A binder to this site on a nucleotidyltransferase family protein from an Ignavibacteria bacterium had to cover exposed hydrophobic side chains that lay among acidic and basic ones. Burying nonpolar surface is generally favorable, but taking water away from a nearby charge is costly unless a polar partner replaces it.

The target sequence was: MTEELDTLRRVVGKLEEGGFNYMLTGSMAMGFYSIPRMTRHSDIVIVLSDKDIGKFVRLFEEDFFVDEYMVRESWNSKLMFNIFDKKSLFKIDFIIMQNENYEVLKFERKRRFTFEGFEINVISIEDLIVSKLFWARNSESQSS

The starting binder, a nanobody, was: EVQLVESGGGLVQAGGSLRLSCVASGIDISGSLMAWYRQPPGNERDWVATITREKTQYADSVKGRFTVSRDNAKNTLYLQMNSLEPEDTATYYCWDQRGEIWGQGTLVTVSS

A model of the two together, with the target as the first chain:
């Protein structure tokens, strides 16, 4: 098991222990659909209420670099935040789910995978493809 | 250009003290999560200490002996190392989350 997958396994384990609703997305998710990718981080969409931020931080702070101030600031600004595995420095980017119709629908369609001895929730292939197409279209004016 | 530069390493007898500095340039470290790591000869880098806006954390092996601090006016992170042991011999690195960068390291040798 690579360091990246070991980090992901431990993150997923903590999220499930804490009862957080989440799904893997982005390039790491492509690998679960047999599209090999090398990536330096994982992207996870998480449902996170203000009342649960303290619990989130306590679950991660022993093994991961996480700053409660930064998580609260990102939550208030509806942005993403990151954590880093102290051991590997592999980055996990958390995207805070917005309460919009399509975002909710993507969560309803998430799939459960068993991979190398652990289970993980992953964005559906359909929504992953749509996300990649939307990103590519929106990035055209920023492409060089 | 963004840089972290460690200094203050050297040879010290067991039981002694050293203060390491990590000076940042090209980036403001105020409020940033920063960490000290160390790499013993022939081994992996190990986490030593973390400082955030709100708190500090320490590896069990250094608790009570090491203190991490920050001087925002000087854009500098410090590691005060007391009661040094031969097992503390390592190259010490600072790391900054905001810039996602390492310094070049400073060597600490603790003789018995």
């Amino acid at each position: 098991m690579t360091e990246e997958l070991d980090t992901l396994r431990r993150v997923v384990g903590k999220l499930e222990e804490g009862g957080f609703n989440y799904m893997l997305t982005g390039s790491m998710a492509m690998g679960f659909y047999s599209i090999p990718r090398m990536t330096r981080h994982s992207d996870i969409v998480i449902v996170l209420s203000d009342k649960d931020i303290g619990k989130f931080v306590r679950l991660f702070e022993e093994d991961f670099f996480v700053d409660e101030y930064m998580v609260r600031e990102s939550w208030n600004s509806k942005l993403m935040f990151n954590i880093f595995d102290k051991k590997s420095l592999f980055k996990i980017d958390f995207i805070i789910m917005q309460n919009e119709n399509y975002e909710v629908l993507k969560f309803e369609r998430k799939r459960r995978f068993t991979f190398e001895g652990f289970e993980i929730n992953v964005i559906s292939i359909e929504d992953l493809i749509v996300s990649k197409l939307f990103w590519a279209r929106n990035s055209e004016s920023q492409s060089s | 250009e963004v840089q972290l530069v460690e200094s203050g390493g050297g040879l010290v007898q067991a039981g002694g003290s050293l203060r390491l500095s990590c000076v940042a340039s090209g980036i403001d470290i105020s409020g940033s999560l920063m960490a000290w790591y160390r790499q013993p000869p022939g081994n992996e880098r190990d986490w030593v200490a973390t400082i955030t806006r709100e708190k500090t954390q320490y590896a069990d092996s250094v608790k009570g002996r090491f203190t991490v601090s920050r001087d925002n006016a000087k854009n500098t992170l410090y590691l005060q190392m007391n009661s040094l042991e031969p097992e503390d011999t390592a190259t010490y690195y600072c790391w900054d989350q905001r810039g996602e960068i390492w310094g070049q390291g400073t060597l600490v040798t603790v003789s018995s």

Nothing was tested at the bench, so all structures and effects on binding here are a model's predictions. Residues are numbered sequentially along each chain, not by an antibody scheme. Each mutant was made from, and compared with, the best design so far, called the parent.

## Mutant 1: T50Y and W95Y

Binder Thr50, in CDR2, rested against target Phe65, while binder Trp95, in CDR3, touched target Phe65, Phe84 and Leu89. With both swapped for tyrosine, the mutant underperformed badly in silico. It could not be placed reliably on the target, so its contacts were unknown and neither swap could be blamed alone.

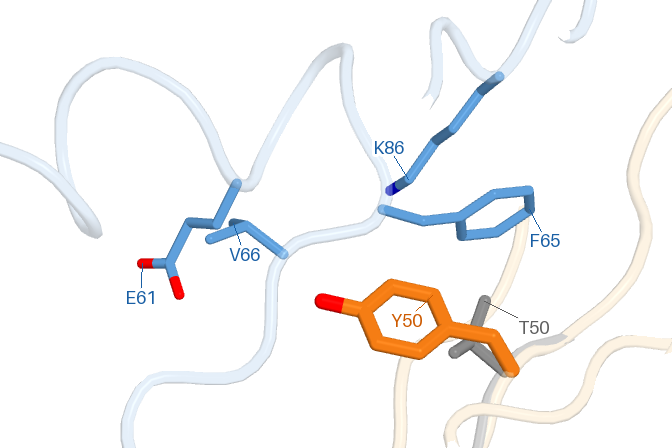
The T50Y swap, with the old side chain in gray, the new one in orange, and target Glu61, Phe65, Val66 and Lys86 in blue. Here and below, any dashes link polar atoms that lie close in one sampled model; the text goes by what most predictions agree on, which may be fewer bonds.

## Mutant 2: E54R and Q97F

E54R reversed the charge of a CDR2 residue that only grazed target Glu68 and Tyr69. Q97F replaced a CDR3 glutamine that hydrogen-bonded to target Asn82 and lay against Phe84. This mutant was expected to be a weaker binder than the parent. No dependable pose emerged to show which swap was responsible.

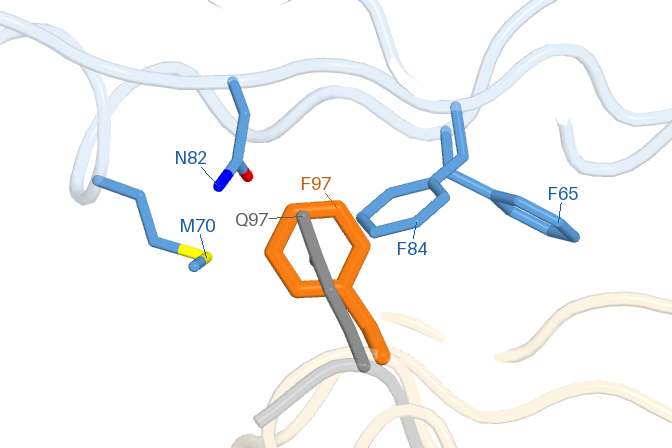
The Q97F swap beside target Phe65, Met70, Asn82 and Phe84.

## Mutant 3: W95A

Binder Trp95, whose indole ring reached target Phe65, Phe84 and Leu89, was cut back to alanine. A far weaker binder was expected. The pose was again uncertain, but removing the ring probably left much of this hydrophobic patch uncovered.

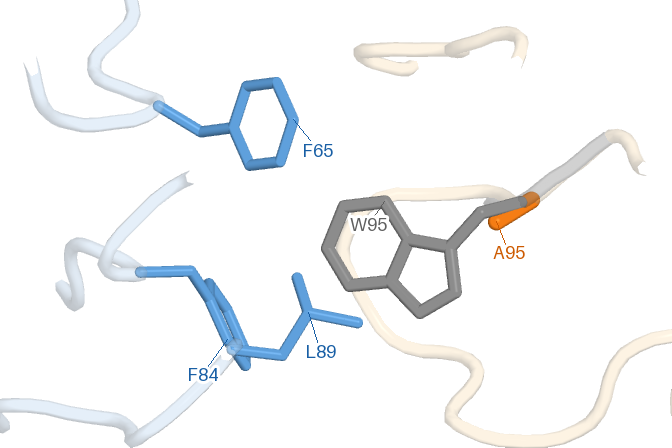
The W95A mutant laid onto the parent's pose, with target Phe65, Phe84 and Leu89.

## Mutant 4: T50D

Aspartate replaced binder Thr50, next to target Phe65. The mutant outperformed the starting design in silico and became the parent. Asp50 kept the Phe65 contact and added a salt bridge to target Lys86, while binder Gln97 gained a hydrogen bond to the backbone of target Asn82. The likely advantage was that a short acid could pair with the lysine without crowding the phenyl ring.

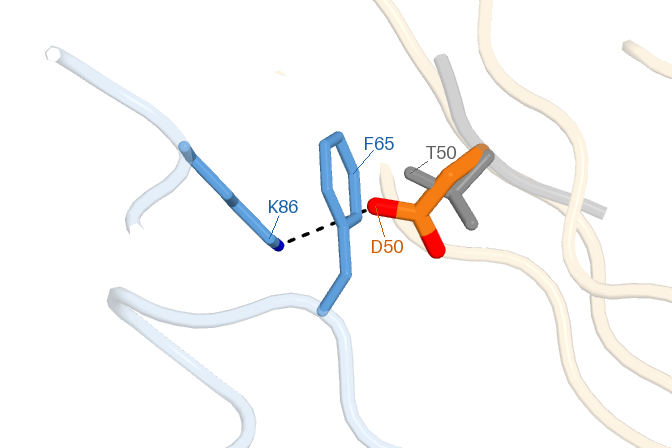
The T50D swap with target Phe65 and Lys86.

## Mutant 5: A35V

In CDR1, the methyl group of binder Ala35 met target Phe65. Enlarging it to valine gave a mutant that underperformed the parent by a wide margin in silico. Val35 still touched Phe65, and binder Tyr37 gained contact with target Leu89. However, binder Asp50 lost its salt bridge, Leu33 left target Val66, and binder Gln57 lost its hydrogen bond to the backbone of target Glu61. The branched side chain probably lacked room and pushed its neighbors out of register.

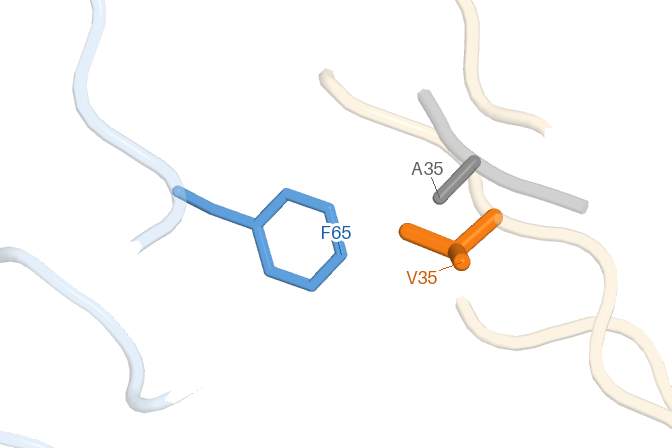
The A35V swap next to target Phe65.

## Mutant 6: D50I and R53Y

Both swaps lay in CDR2, where Asp50 touched target Phe65 and paired with Lys86, and binder Arg53 leaned on target Tyr69. The mutant was expected to be a much weaker binder. Ile50 contacted both Phe65 and Lys86, and Tyr53 stayed against Tyr69, but the salt bridge was gone, as was the hydrogen bond from binder Gln57. Depriving the lysine of its counter-charge was a plausible cost, although R53Y may have contributed.

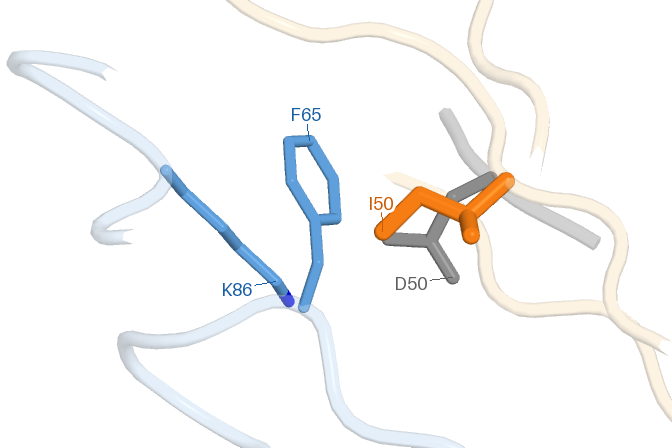
The D50I swap with target Phe65 and Lys86.

## Mutant 7: L33F and E100D

L33F enlarged a CDR1 residue lying against target Phe65 and Val66. E100D shortened a CDR3 residue that touched target Phe84 and formed a salt bridge with Lys91. In silico, the pair greatly underperformed the parent. Phe33 extended its contacts to target Asp67, while Asp100 kept Phe84 but lost Lys91. Binder Thr52 also parted from target Asp67, and binder Gln57 lost its hydrogen bond. Either too much bulk or too little reach could have been responsible.

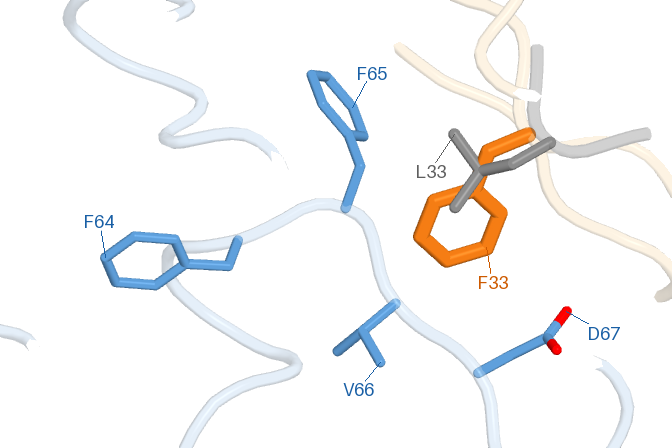
The L33F swap among target Phe64, Phe65, Val66 and Asp67.

## Mutant 8: T52D

Binder Thr52, a CDR2 residue in contact with target Asp67, became aspartate. The result was expected to be a far weaker binder. The new carboxylate sat close to that of Asp67, and repulsion probably outweighed the contacts gained elsewhere, including a salt bridge from binder Arg98 to the same target residue.

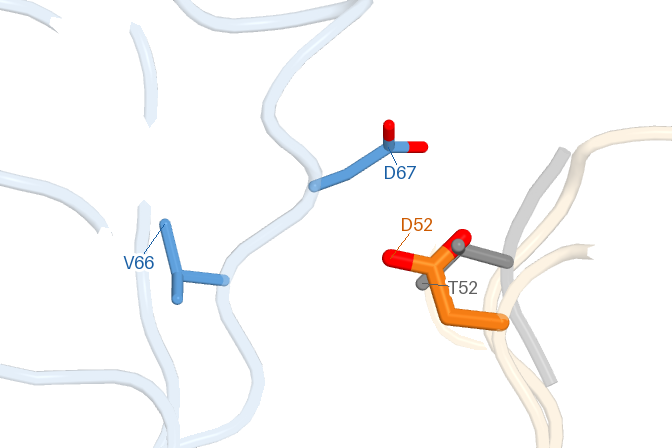
The T52D swap near target Val66 and Asp67.

## Mutant 9: Q97F and R98Y

Adjacent CDR3 residues were made aromatic. Gln97 had hydrogen-bonded to the side chain and backbone of target Asn82 and touched Phe84, whereas binder Arg98 had no lasting target contact. The mutant outperformed the parent in silico, and both swaps were carried forward with T50D.

Phe97 nestled among target Phe65, Met70, Asn82 and Phe84, while binder Tyr98 hydrogen-bonded to target Asp67 and touched Met70. Wider hydrophobic coverage may have repaid the lost hydrogen bonds, but the credit belonged to the pair. Q97F had also appeared in mutant 2, with a different companion and parent, a reminder that a double mutant cannot settle the worth of either swap.

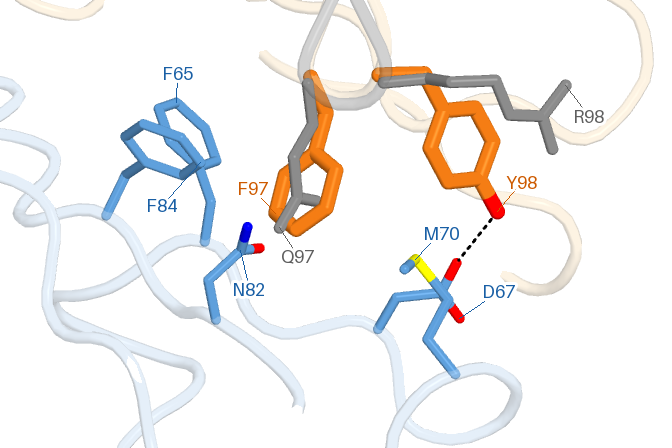
The Q97F and R98Y swaps with target Phe65, Asp67, Met70, Asn82 and Phe84.

## Mutant 10: K55L

Leucine replaced binder Lys55, the CDR2 residue that formed a salt bridge with target Glu61. This mutant underperformed severely in silico. Leu55 found no stable partner on the target, which suggested that the charge pair had been this position's main contribution.

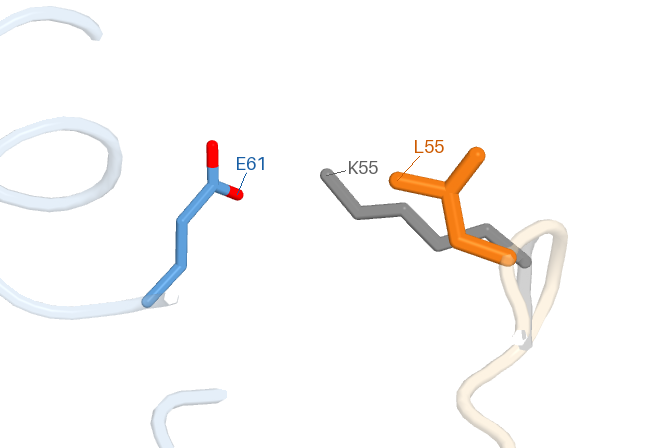
The K55L swap beside target Glu61.

## Mutant 11: F97L

Binder Phe97, touching target Phe65, Met70, Asn82 and Phe84, was swapped for leucine. The mutant was expected to be a weaker binder than the parent. Leu97 retained only Phe84, so hydrophobic character alone seemed insufficient, and the breadth of the ring probably mattered.

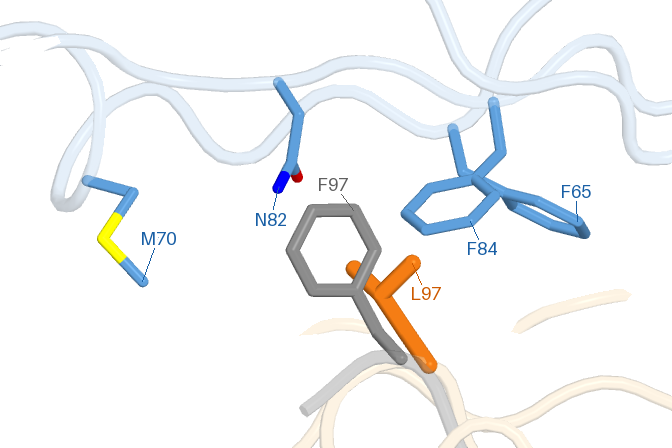
The F97L swap with target Phe65, Met70, Asn82 and Phe84.

## Mutant 12: W95V

Valine took the place of binder Trp95 against target Phe65, Phe84 and Leu89. In silico, the mutant underperformed by a large margin. Val95 made no persistent target contact, and binder Phe97 picked up target Leu89 while losing Met70 and Asn82. Like alanine, valine appeared too small to stand in for the indole.

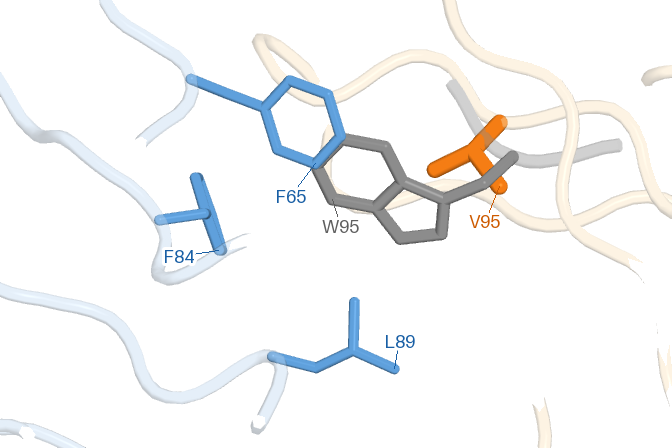
The W95V swap with target Phe65, Phe84 and Leu89.

## Mutant 13: Q57E

In CDR2, binder Gln57 hydrogen-bonded to the backbone of target Glu61. Turning its amide into a carboxylate was expected to give a weaker binder. Glu57 traded that bond for a salt bridge with target Lys86. Because the lysine already had binder Asp50 as a partner, another acid may have added little while bringing negative charge near target Glu61 and Glu62.

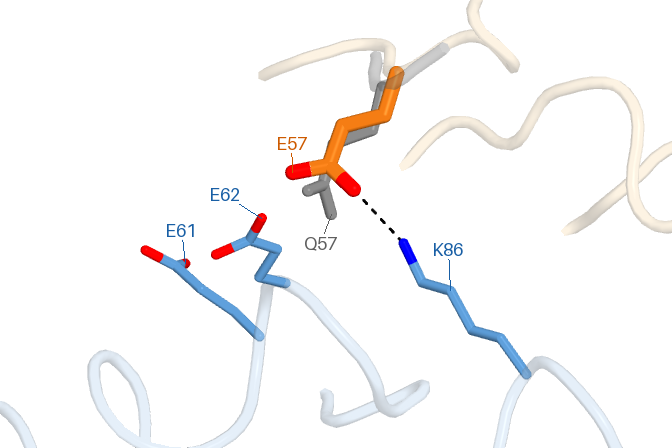
The Q57E swap with target Glu61, Glu62 and Lys86.

## Mutant 14: L33Y and D50F

Aromatic rings replaced binder Leu33 and Asp50, both of which touched target Phe65, with the aspartate also pairing with target Lys86. The mutant underperformed the parent in silico. Tyr33 lay against target Asp67 and Met70 instead, and Phe50 kept Phe65 without the salt bridge. Among other shifts, binder Trp95 lost target Phe65 and binder Tyr98 lost its hydrogen bond. Crowding and the missing charge were both plausible causes, and the pair did not separate them.

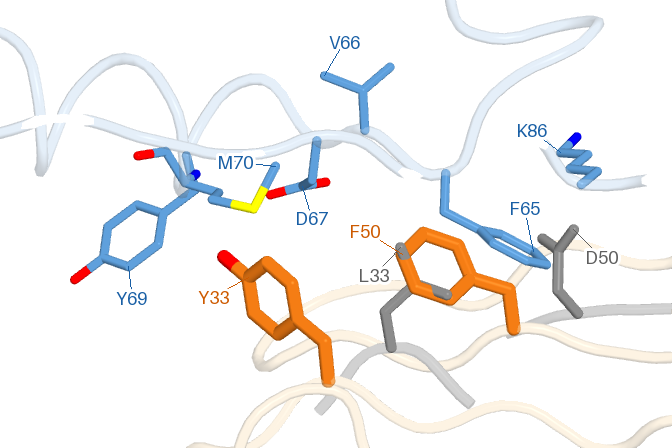
The L33Y and D50F swaps with target Phe65, Val66, Asp67, Tyr69, Met70 and Lys86.

## Mutant 15: Q57F

Binder Gln57, still hydrogen-bonded to the backbone of target Glu61, was swapped for phenylalanine. This mutant was expected to be a stronger binder and replaced the parent. Phe57 lay along target Glu61 and Glu62, and binder Lys55 added close packing to its salt bridge with Glu61. Glutamate has nonpolar methylene groups beneath its charged tip, and covering these may have been worth more than the hydrogen bond.

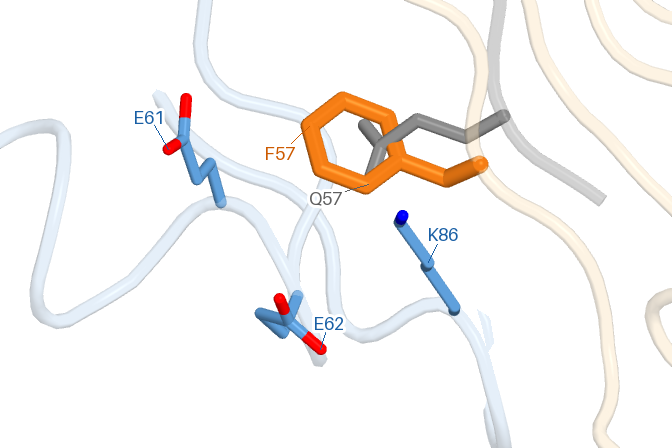
The Q57F swap with target Glu61, Glu62 and Lys86.

## The resulting design

Mutant 15, carrying T50D, Q57F, Q97F and R98Y, was the best overall. It far outperformed the starting nanobody in silico, and its interface was predicted with confidence.

Its sequence was: EVQLVESGGGLVQAGGSLRLSCVASGIDISGSLMAWYRQPPGNERDWVADITREKTFYADSVKGRFTVSRDNAKNTLYLQMNSLEPEDTATYYCWDFYGEIWGQGTLVTVSS

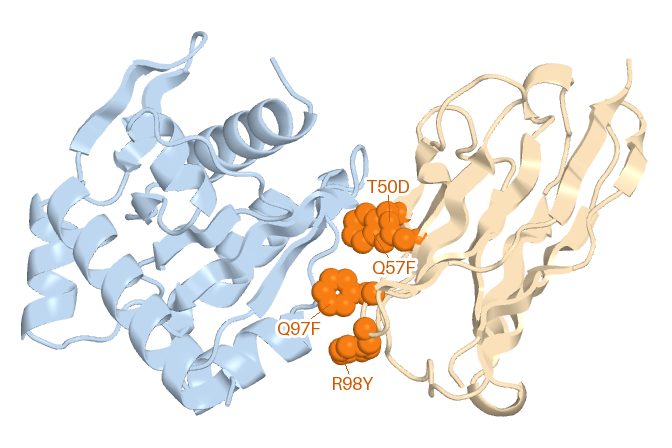
The final complex, with the target in pale blue, the binder in pale orange, and side chains that differ from the start as orange spheres.

The predictions favored large aromatic side chains over the target's Phe65, Phe84 and Leu89 patch, with tryptophan at binder position 95 and phenylalanine at 97. Tyr98 joined them in CDR3 but was never tested alone, and framework Tyr37, Trp47 and Trp102 touched the patch but were never varied. Binder position 35 fared better small, and larger rings at 33 appeared only in unsuccessful pairs.

Around this core, the predictions favored binder Asp50 opposite target Lys86, binder Lys55 opposite target Glu61 and, less certainly, binder Glu100 opposite target Lys91, with a neutral ring at binder position 57. They disfavored shrinking the core aromatics, adding bulk at 35, giving up those charge pairs, and placing an acid at binder position 52 or 57, close to the target's own carboxylates.